Researcher: The target is a pyrrolo-quinoline quinone repeat domain-containing protein from a Bacteroidota bacterium.

Target sequence: MNGACAIYKGRAVFGGCDGYLHMVNAADGAPVASLEISTYVASSACVDANFAYVGDYDGRFSAVDLEAKRVGWTFVNQEAGLPFIGSPAVAGDHVYIGNRDKFVYCLNKKDGKQVWRYNTGSRVDASPVVIGSRLLVANMRGDVILLDRDSGEPLWTYELGTPIHTNPAVVDGRIYVAGEDGRVYCFGQKSGL

Starting minibinder: MDFFYIYIFDLLYPKNPDDDDKSLDEIYEIVSKLIKLLKKSGKNSAWFWVGDYLFKVRLIYEN

This is the structural model for those sequences.
Amino acid sequence: MNGACAIYKGRAVFGGCDGYLHMVNAADGAPVASLEISTYVASSACVDANFAYVGDYDGRFSAVDLEAKRVGWTFVNQEAGLPFIGSPAVAGDHVYIGNRDKFVYCLNKKDGKQVWRYNTGSRVDASPVVIGSRLLVANMRGDVILLDRDSGEPLWTYELGTPIHTNPAVVDGRIYVAGEDGRVYCFGQKSGL
Amino acid sequence: MDFFYIYIFDLLYPKNPDDDDKSLDEIYEIVSKLIKLLKKSGKNSAWFWVGDYLFKVRLIYEN
């Protein structure tokens, strides 16, 4: 099984190498539903309301209606077909996901239409992180990028000089990133601006 | 635009390799506390022994 589980009404929701999105009873593991999405689901699912949002290795990003047990919409980058590896982030009316085509995408969560995209300059395997009005993105070149969440405009960039595969975290108002060099990097804001 | 402080943490030695694999979340909690100690010391770098782990903490950017 690939990807971390999400929880929906006492059910674990996850994708796997079989190309299905699975829903099982979280308490005892009993099967509830399985829905074919693609040939291989690489990303962790993200659940918001009645929908699971998931990317796959075929370059599709889907919203799955968990009550109707069917795909609600699918987004495809027509130029690339490169895989969505990381988990999506959801905030407000939008879902955010990185792709190996070097872009991070902001999609309308109800219909999957692209609101904006931003070329990070390198593959985006790490999951984006919503931080209030900002979106944190890390790419394979080792760029740590803060974007305006609504417009996709870059606000700040720092180059680590080493690839980033793992998901960034926020602890006590500071950003933490683990580089493939075995180091942990912490970024904090100066108080009193 | 906000100013940023940047700290780097090198994890150099687990003291007991049989117990050495902390999760990233655990490492992040440890290093967040080390920043407070470094700030209190007034230094830009320091070595901290935390359980079986040796960390080097360095402040490398301050705006």

Modeller: Every structure and binding outcome here is predicted by computation rather than measured.

Researcher: What do p.Tyr7His and p.Leu11Ile do in the binder's first strand? Tyr7 pairs backbones with target Cys186, and Leu11 grazes target Gly182.

Modeller: The variant is a poorer predicted binder, with no reliable pose. Either change could be responsible.

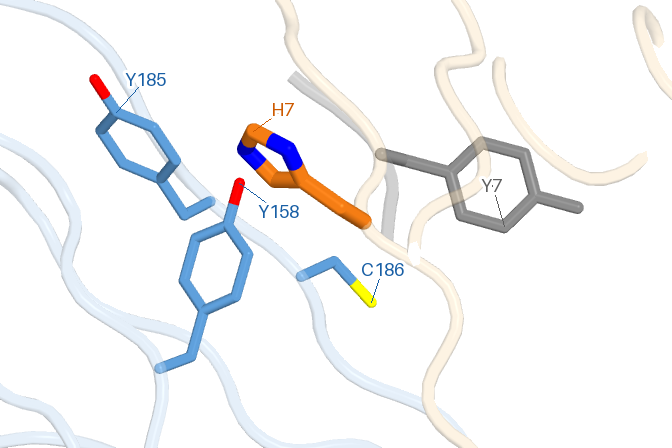
p.Tyr7His overlaid on the earlier pose near target Tyr158, Tyr185 and Cys186, with the old side chain gray, the new orange and target residues blue. Dashes in these pictures mark polar contacts in a single prediction; only those that persist from model to model count as bonds in the text.

Researcher: And p.Phe9Ile? Binder Phe9 packs against target Val184, and their backbones hydrogen-bond.

Modeller: Predicted affinity increases, making this the parent sequence. Ile9 keeps both interactions, so the contacts don't explain the gain. Its beta-branched side chain may suit the strand.

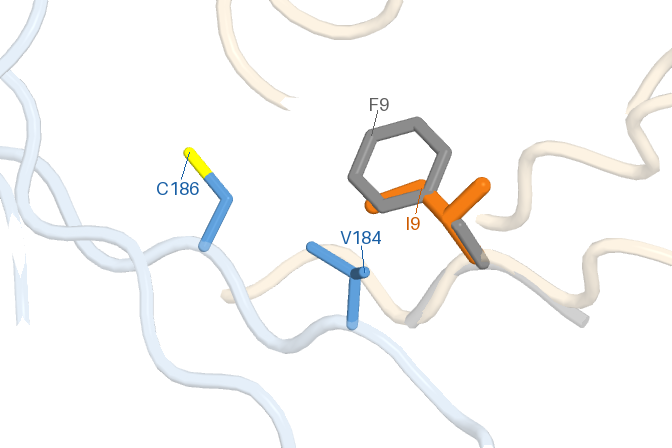
p.Phe9Ile beside target Val184 and Cys186.

Researcher: What about p.Phe3Ser, p.Ile27Trp and p.Tyr28Gln? Loop residue Phe3 and helix residue Ile27 only brush the target. Tyr28 lies against target Ala169, Tyr176 and Val184 and hydrogen-bonds to the Ala178 backbone.

Modeller: Together they underperform badly in silico, and no dependable pose emerges. Losing the Tyr28 ring from that hydrophobic patch is a plausible cause, but it isn't isolated.

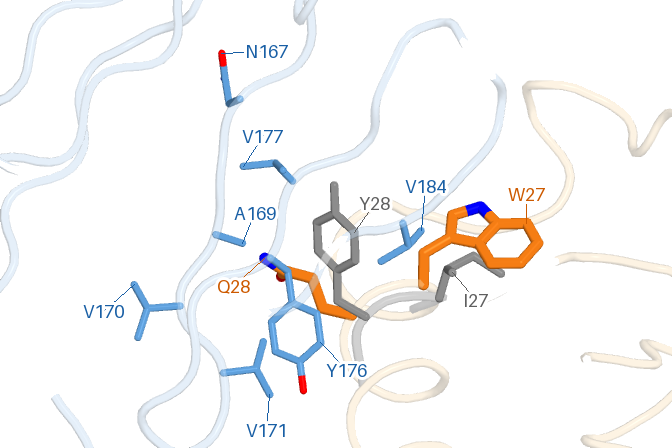
p.Tyr28Gln and p.Ile27Trp overlaid on the earlier pose near target Ala169, Tyr176 and Val184.

Researcher: Val31, in the same helix, touches target Tyr176. How does p.Val31Trp fare?

Modeller: Predicted affinity decreases. Trp31 also reaches target Val184, but binder Leu24 loses target Thr166 and Ala178, and Tyr28 loses its hydrogen bond. The bulky ring probably displaces the helix.

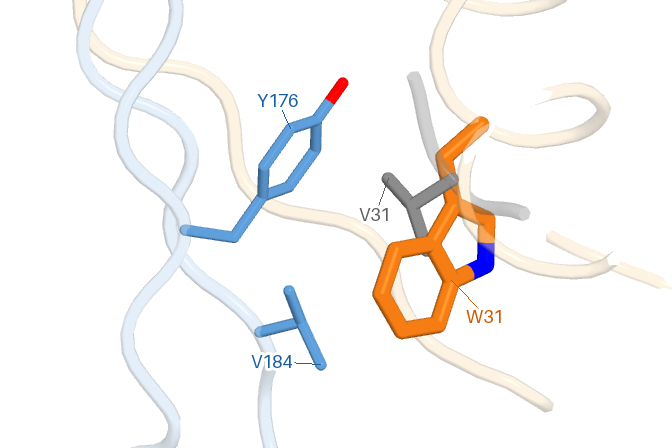
p.Val31Trp with target Tyr176 and Val184.

Researcher: Further along the helix, Ile35 rests on target Cys186. What happens with p.Ile35Met?

Modeller: It is a much poorer predicted binder, without a trustworthy pose. A long, flexible side chain may fit here less well than a compact, branched one.

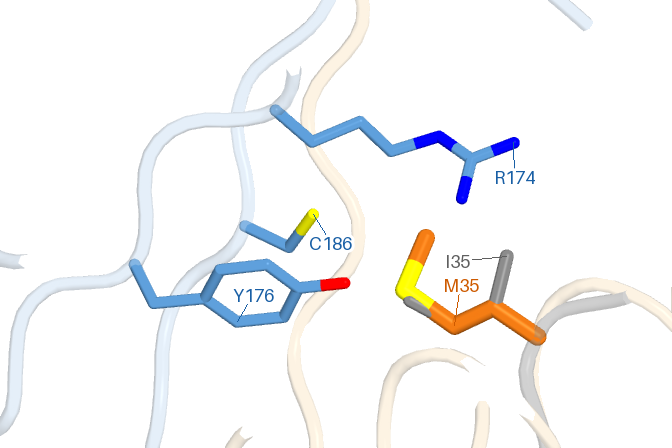
p.Ile35Met near target Arg174, Tyr176 and Cys186.

Researcher: And p.Ile6Leu, where the binder strand meets target Tyr158 and Phe187?

Modeller: This variant outperforms in silico and becomes the parent sequence. Leu6 keeps those contacts and adds target Tyr185. Branching farther from the backbone probably fits it better among these aromatic rings.

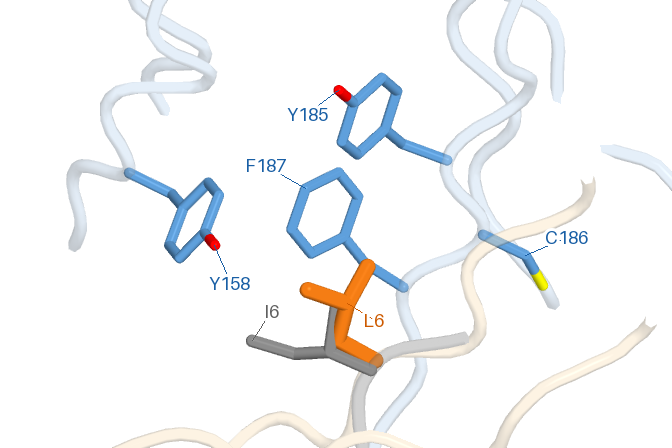
p.Ile6Leu among target Tyr158, Tyr185 and Phe187.

Researcher: How about p.Asp2Arg, p.Phe3Leu and p.Tyr28Phe? Asp2 hydrogen-bonds with target Gln189 and Ser191, Phe3 skims target Gly188 to Lys190, and Tyr28 holds its patch around target Tyr176.

Modeller: The result is a poorer predicted binder. Arg2 finds no stable partner, and Phe28 keeps its packing without the hydrogen bond. Leu3 takes over target Leu146 and Trp156 from binder Phe4. Losing Asp2's bonds may contribute, but the changes are confounded.

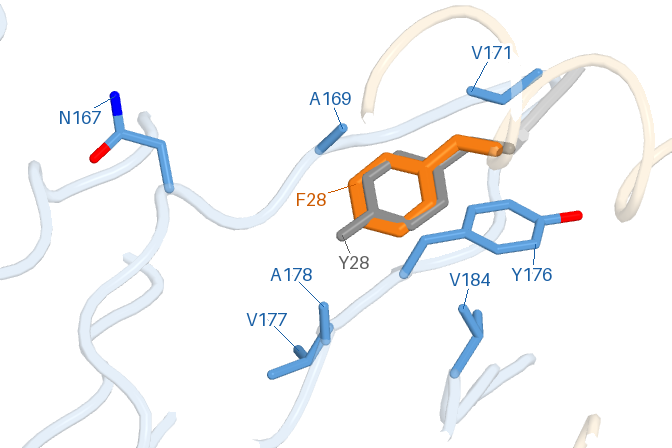
p.Tyr28Phe near target Ala169, Tyr176, Ala178 and Val184.

Researcher: Suppose p.Asp2Arg and p.Phe3Leu come with p.Tyr61Lys instead? Tyr61, in the binder's third strand, has no consistent target contact.

Modeller: Predicted affinity decreases sharply. Arg2 sits near target Arg134, suggesting charge repulsion in this pose. Leu3 touches target Lys190, and Lys61 still has no steady partner. Both variants with Arg2 underperform in silico, though neither isolates it.

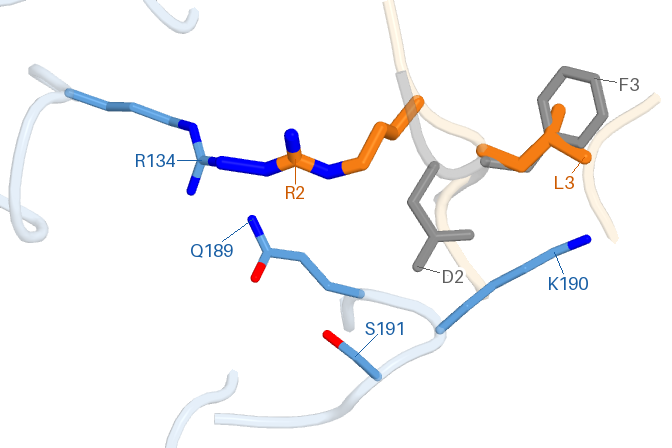
p.Asp2Arg and p.Phe3Leu near target Arg134, Gln189, Lys190 and Ser191.

Researcher: What of p.Phe4Asn, p.Ser32Asn and p.Ile35Val? Phe4 begins the first strand and covers target Leu146 and Trp156. Ser32 is just within reach of target Arg174 and Tyr176, and Ile35 contacts target Cys186.

Modeller: The combination is a better predicted binder and is carried forward. Asn4 hydrogen-bonds to the backbone at target Gly188 and Lys190, while binder Phe3 occupies the vacated hydrophobic patch. Asn32 hydrogen-bonds to target Arg174 and Tyr176, and Val35 stays on Cys186. The new polar bonds may help, but no single change can be credited.

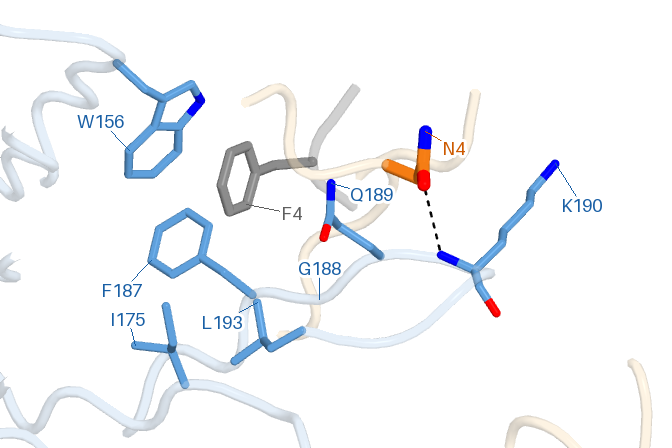
p.Phe4Asn near target Trp156, Gly188, Gln189 and Lys190.

Researcher: And p.Tyr28Phe alone? Binder Tyr28 now hydrogen-bonds to the backbone of target Asn167 and Ala178, besides its packing.

Modeller: Predicted affinity is essentially unchanged, so the parent sequence keeps Tyr28. Phe28 loses the hydrogen bonds but covers the same patch, plus target Val177. The ring seems to matter more than the hydroxyl.

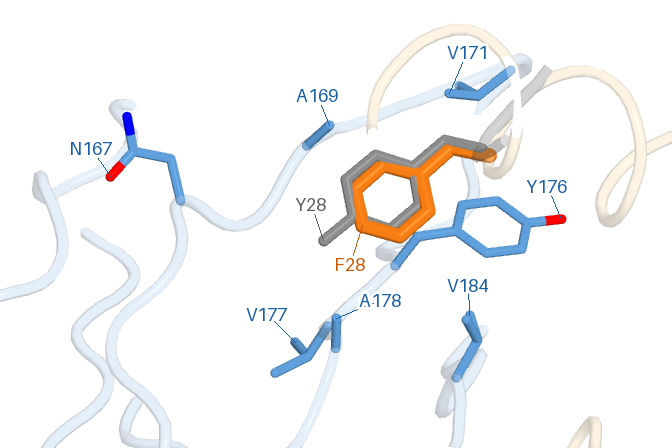
p.Tyr28Phe with target Asn167, Tyr176, Val177 and Ala178.

Researcher: What follows from p.Phe3Leu with p.Val31Ala? Phe3 now sits against target Leu146, Trp156, Ile175 and Phe187, and Val31 against target Tyr176.

Modeller: Predicted affinity increases, and both changes join the parent sequence. Leu3 holds nearly the same patch, Ala31 still touches Tyr176, and binder Tyr5 gains target Phe187. Smaller side chains may let the surfaces settle together, though their separate effects are unknown.

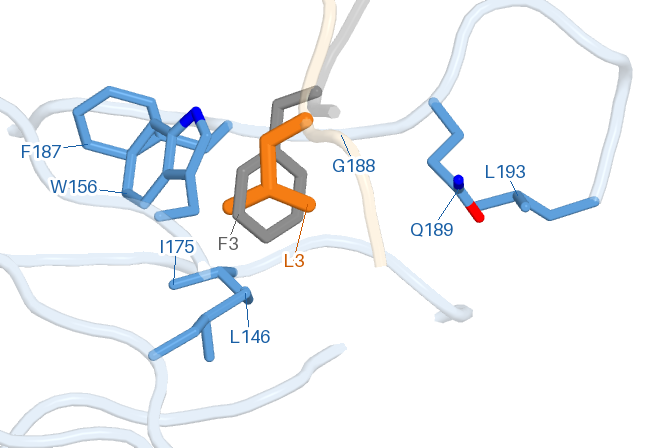
p.Phe3Leu among target Leu146, Trp156, Ile175 and Phe187.

Researcher: How does p.Tyr7Trp do with p.Tyr28Phe? Tyr7 still pairs with the target's Cys186 backbone, and Tyr28 keeps its packing and hydrogen bonds.

Modeller: It falls far behind the parent sequence in silico, with no credible pose. Since Phe28 was tolerated earlier, suspicion falls on Trp7.

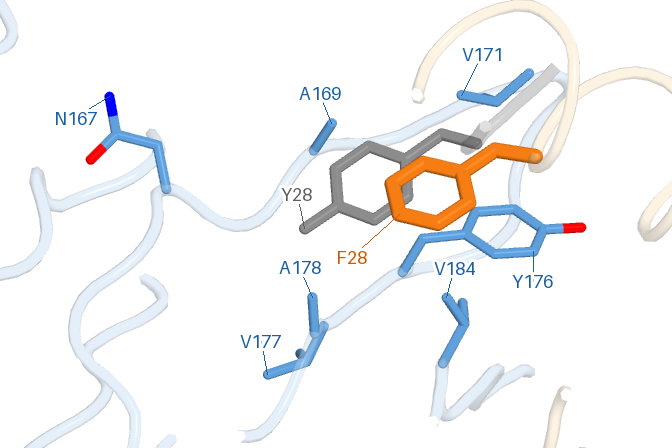
p.Tyr28Phe overlaid on the earlier pose near target Ala169, Tyr176 and Val184.

Researcher: And p.Tyr7Trp by itself, at that same pairing with target Cys186?

Modeller: Again predicted affinity decreases steeply and the pose is uncertain, so this change alone suffices. Tryptophan could make the same backbone bonds, which suggests that its larger ring is hard to accommodate.

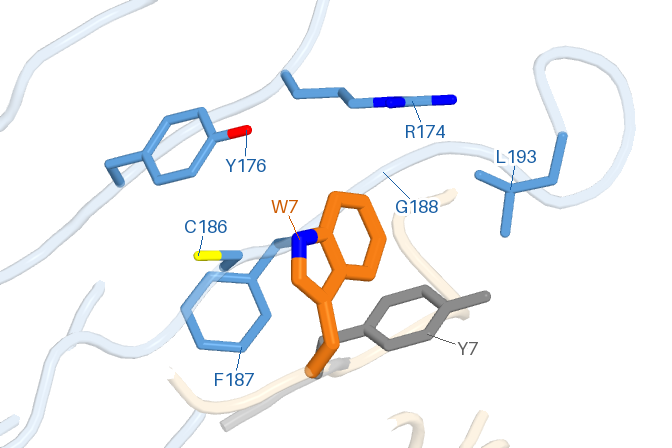
p.Tyr7Trp near target Arg174, Cys186 and Leu193.

Researcher: What if p.Tyr7Trp and p.Tyr28Phe are joined by p.Glu62Ile? Glu62, near the binder's C-terminus, leans on target Lys190.

Modeller: That is a far poorer predicted binder, and its pose shifts. Trp7 packs against target Arg174, Cys186 and Leu193, and Ile62 reaches target Tyr158 and Phe187. However, Phe28 retains only Tyr176 and Val184, and binder Leu3 leaves target Leu146. The new contacts apparently fail to offset those lost.

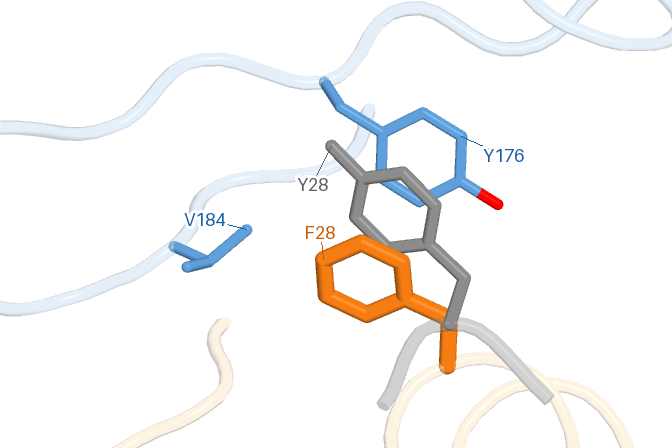
p.Tyr28Phe near target Tyr176 and Val184, with the earlier binder overlaid on the new pose.

Researcher: And p.Tyr7Trp with p.Glu29Met? Glu29, in the helix, makes only glancing contact with target Val171.

Modeller: It underperforms in silico, although less severely than the other Trp7 variants. Trp7 keeps the backbone pairing and packs against target Cys186, while Met29 settles on Val171. That hydrophobic contact may partly compensate, but the contacts don't explain the remaining deficit.

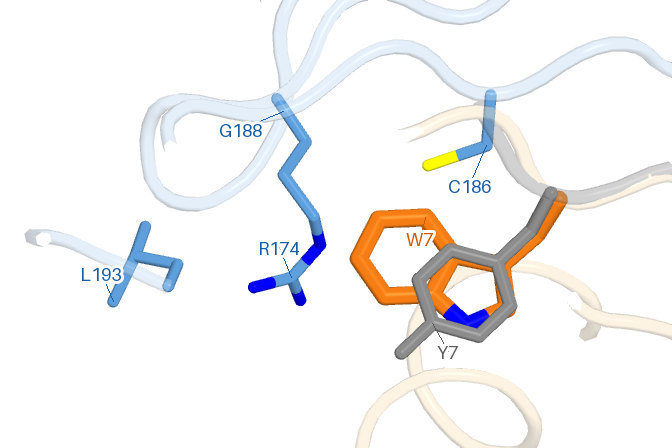
p.Tyr7Trp beside target Arg174, Cys186 and Gly188.

Researcher: Which design comes out best overall?

Modeller: The one carrying p.Phe3Leu, p.Phe4Asn, p.Ile6Leu, p.Phe9Ile, p.Val31Ala, p.Ser32Asn and p.Ile35Val. It is a far better predicted binder than the starting design, with a confidently modelled interface.

Final sequence: MDLNYLYIIDLLYPKNPDDDDKSLDEIYEIANKLVKLLKKSGKNSAWFWVGDYLFKVRLIYEN

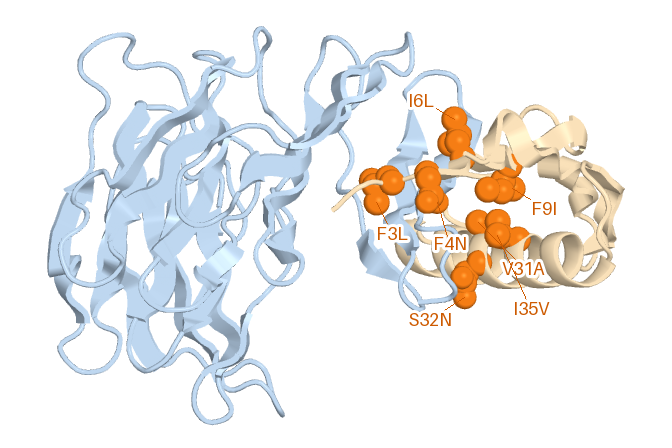
The final complex, with the target pale blue, the binder pale orange and side chains that differ from the start as orange spheres.

Researcher: So what does this target want from a binder?

Modeller: The predictions favor a strand that pairs with the target backbone at Val184, Cys186 and Gly188. Along it, they favor binder Leu6 among the target's aromatic rings, Ile9 on Val184 and tyrosine at position 7, with Asp10 keeping its salt bridge to target Arg183. Binder Leu3 covers the patch around target Trp156 while Asn4 bonds to the nearby backbone, though both arrived alongside other changes.

On the helix, the predictions favor an aromatic ring at position 28 against target Ala169, Tyr176 and Val184. Small residues at 31 and 35, and Asn32 bonding to target Arg174 and Tyr176, also feature in the favored combinations. They disfavor tryptophan at binder positions 7 and 31, methionine at 35 and, less certainly, arginine at 2 near target Arg134.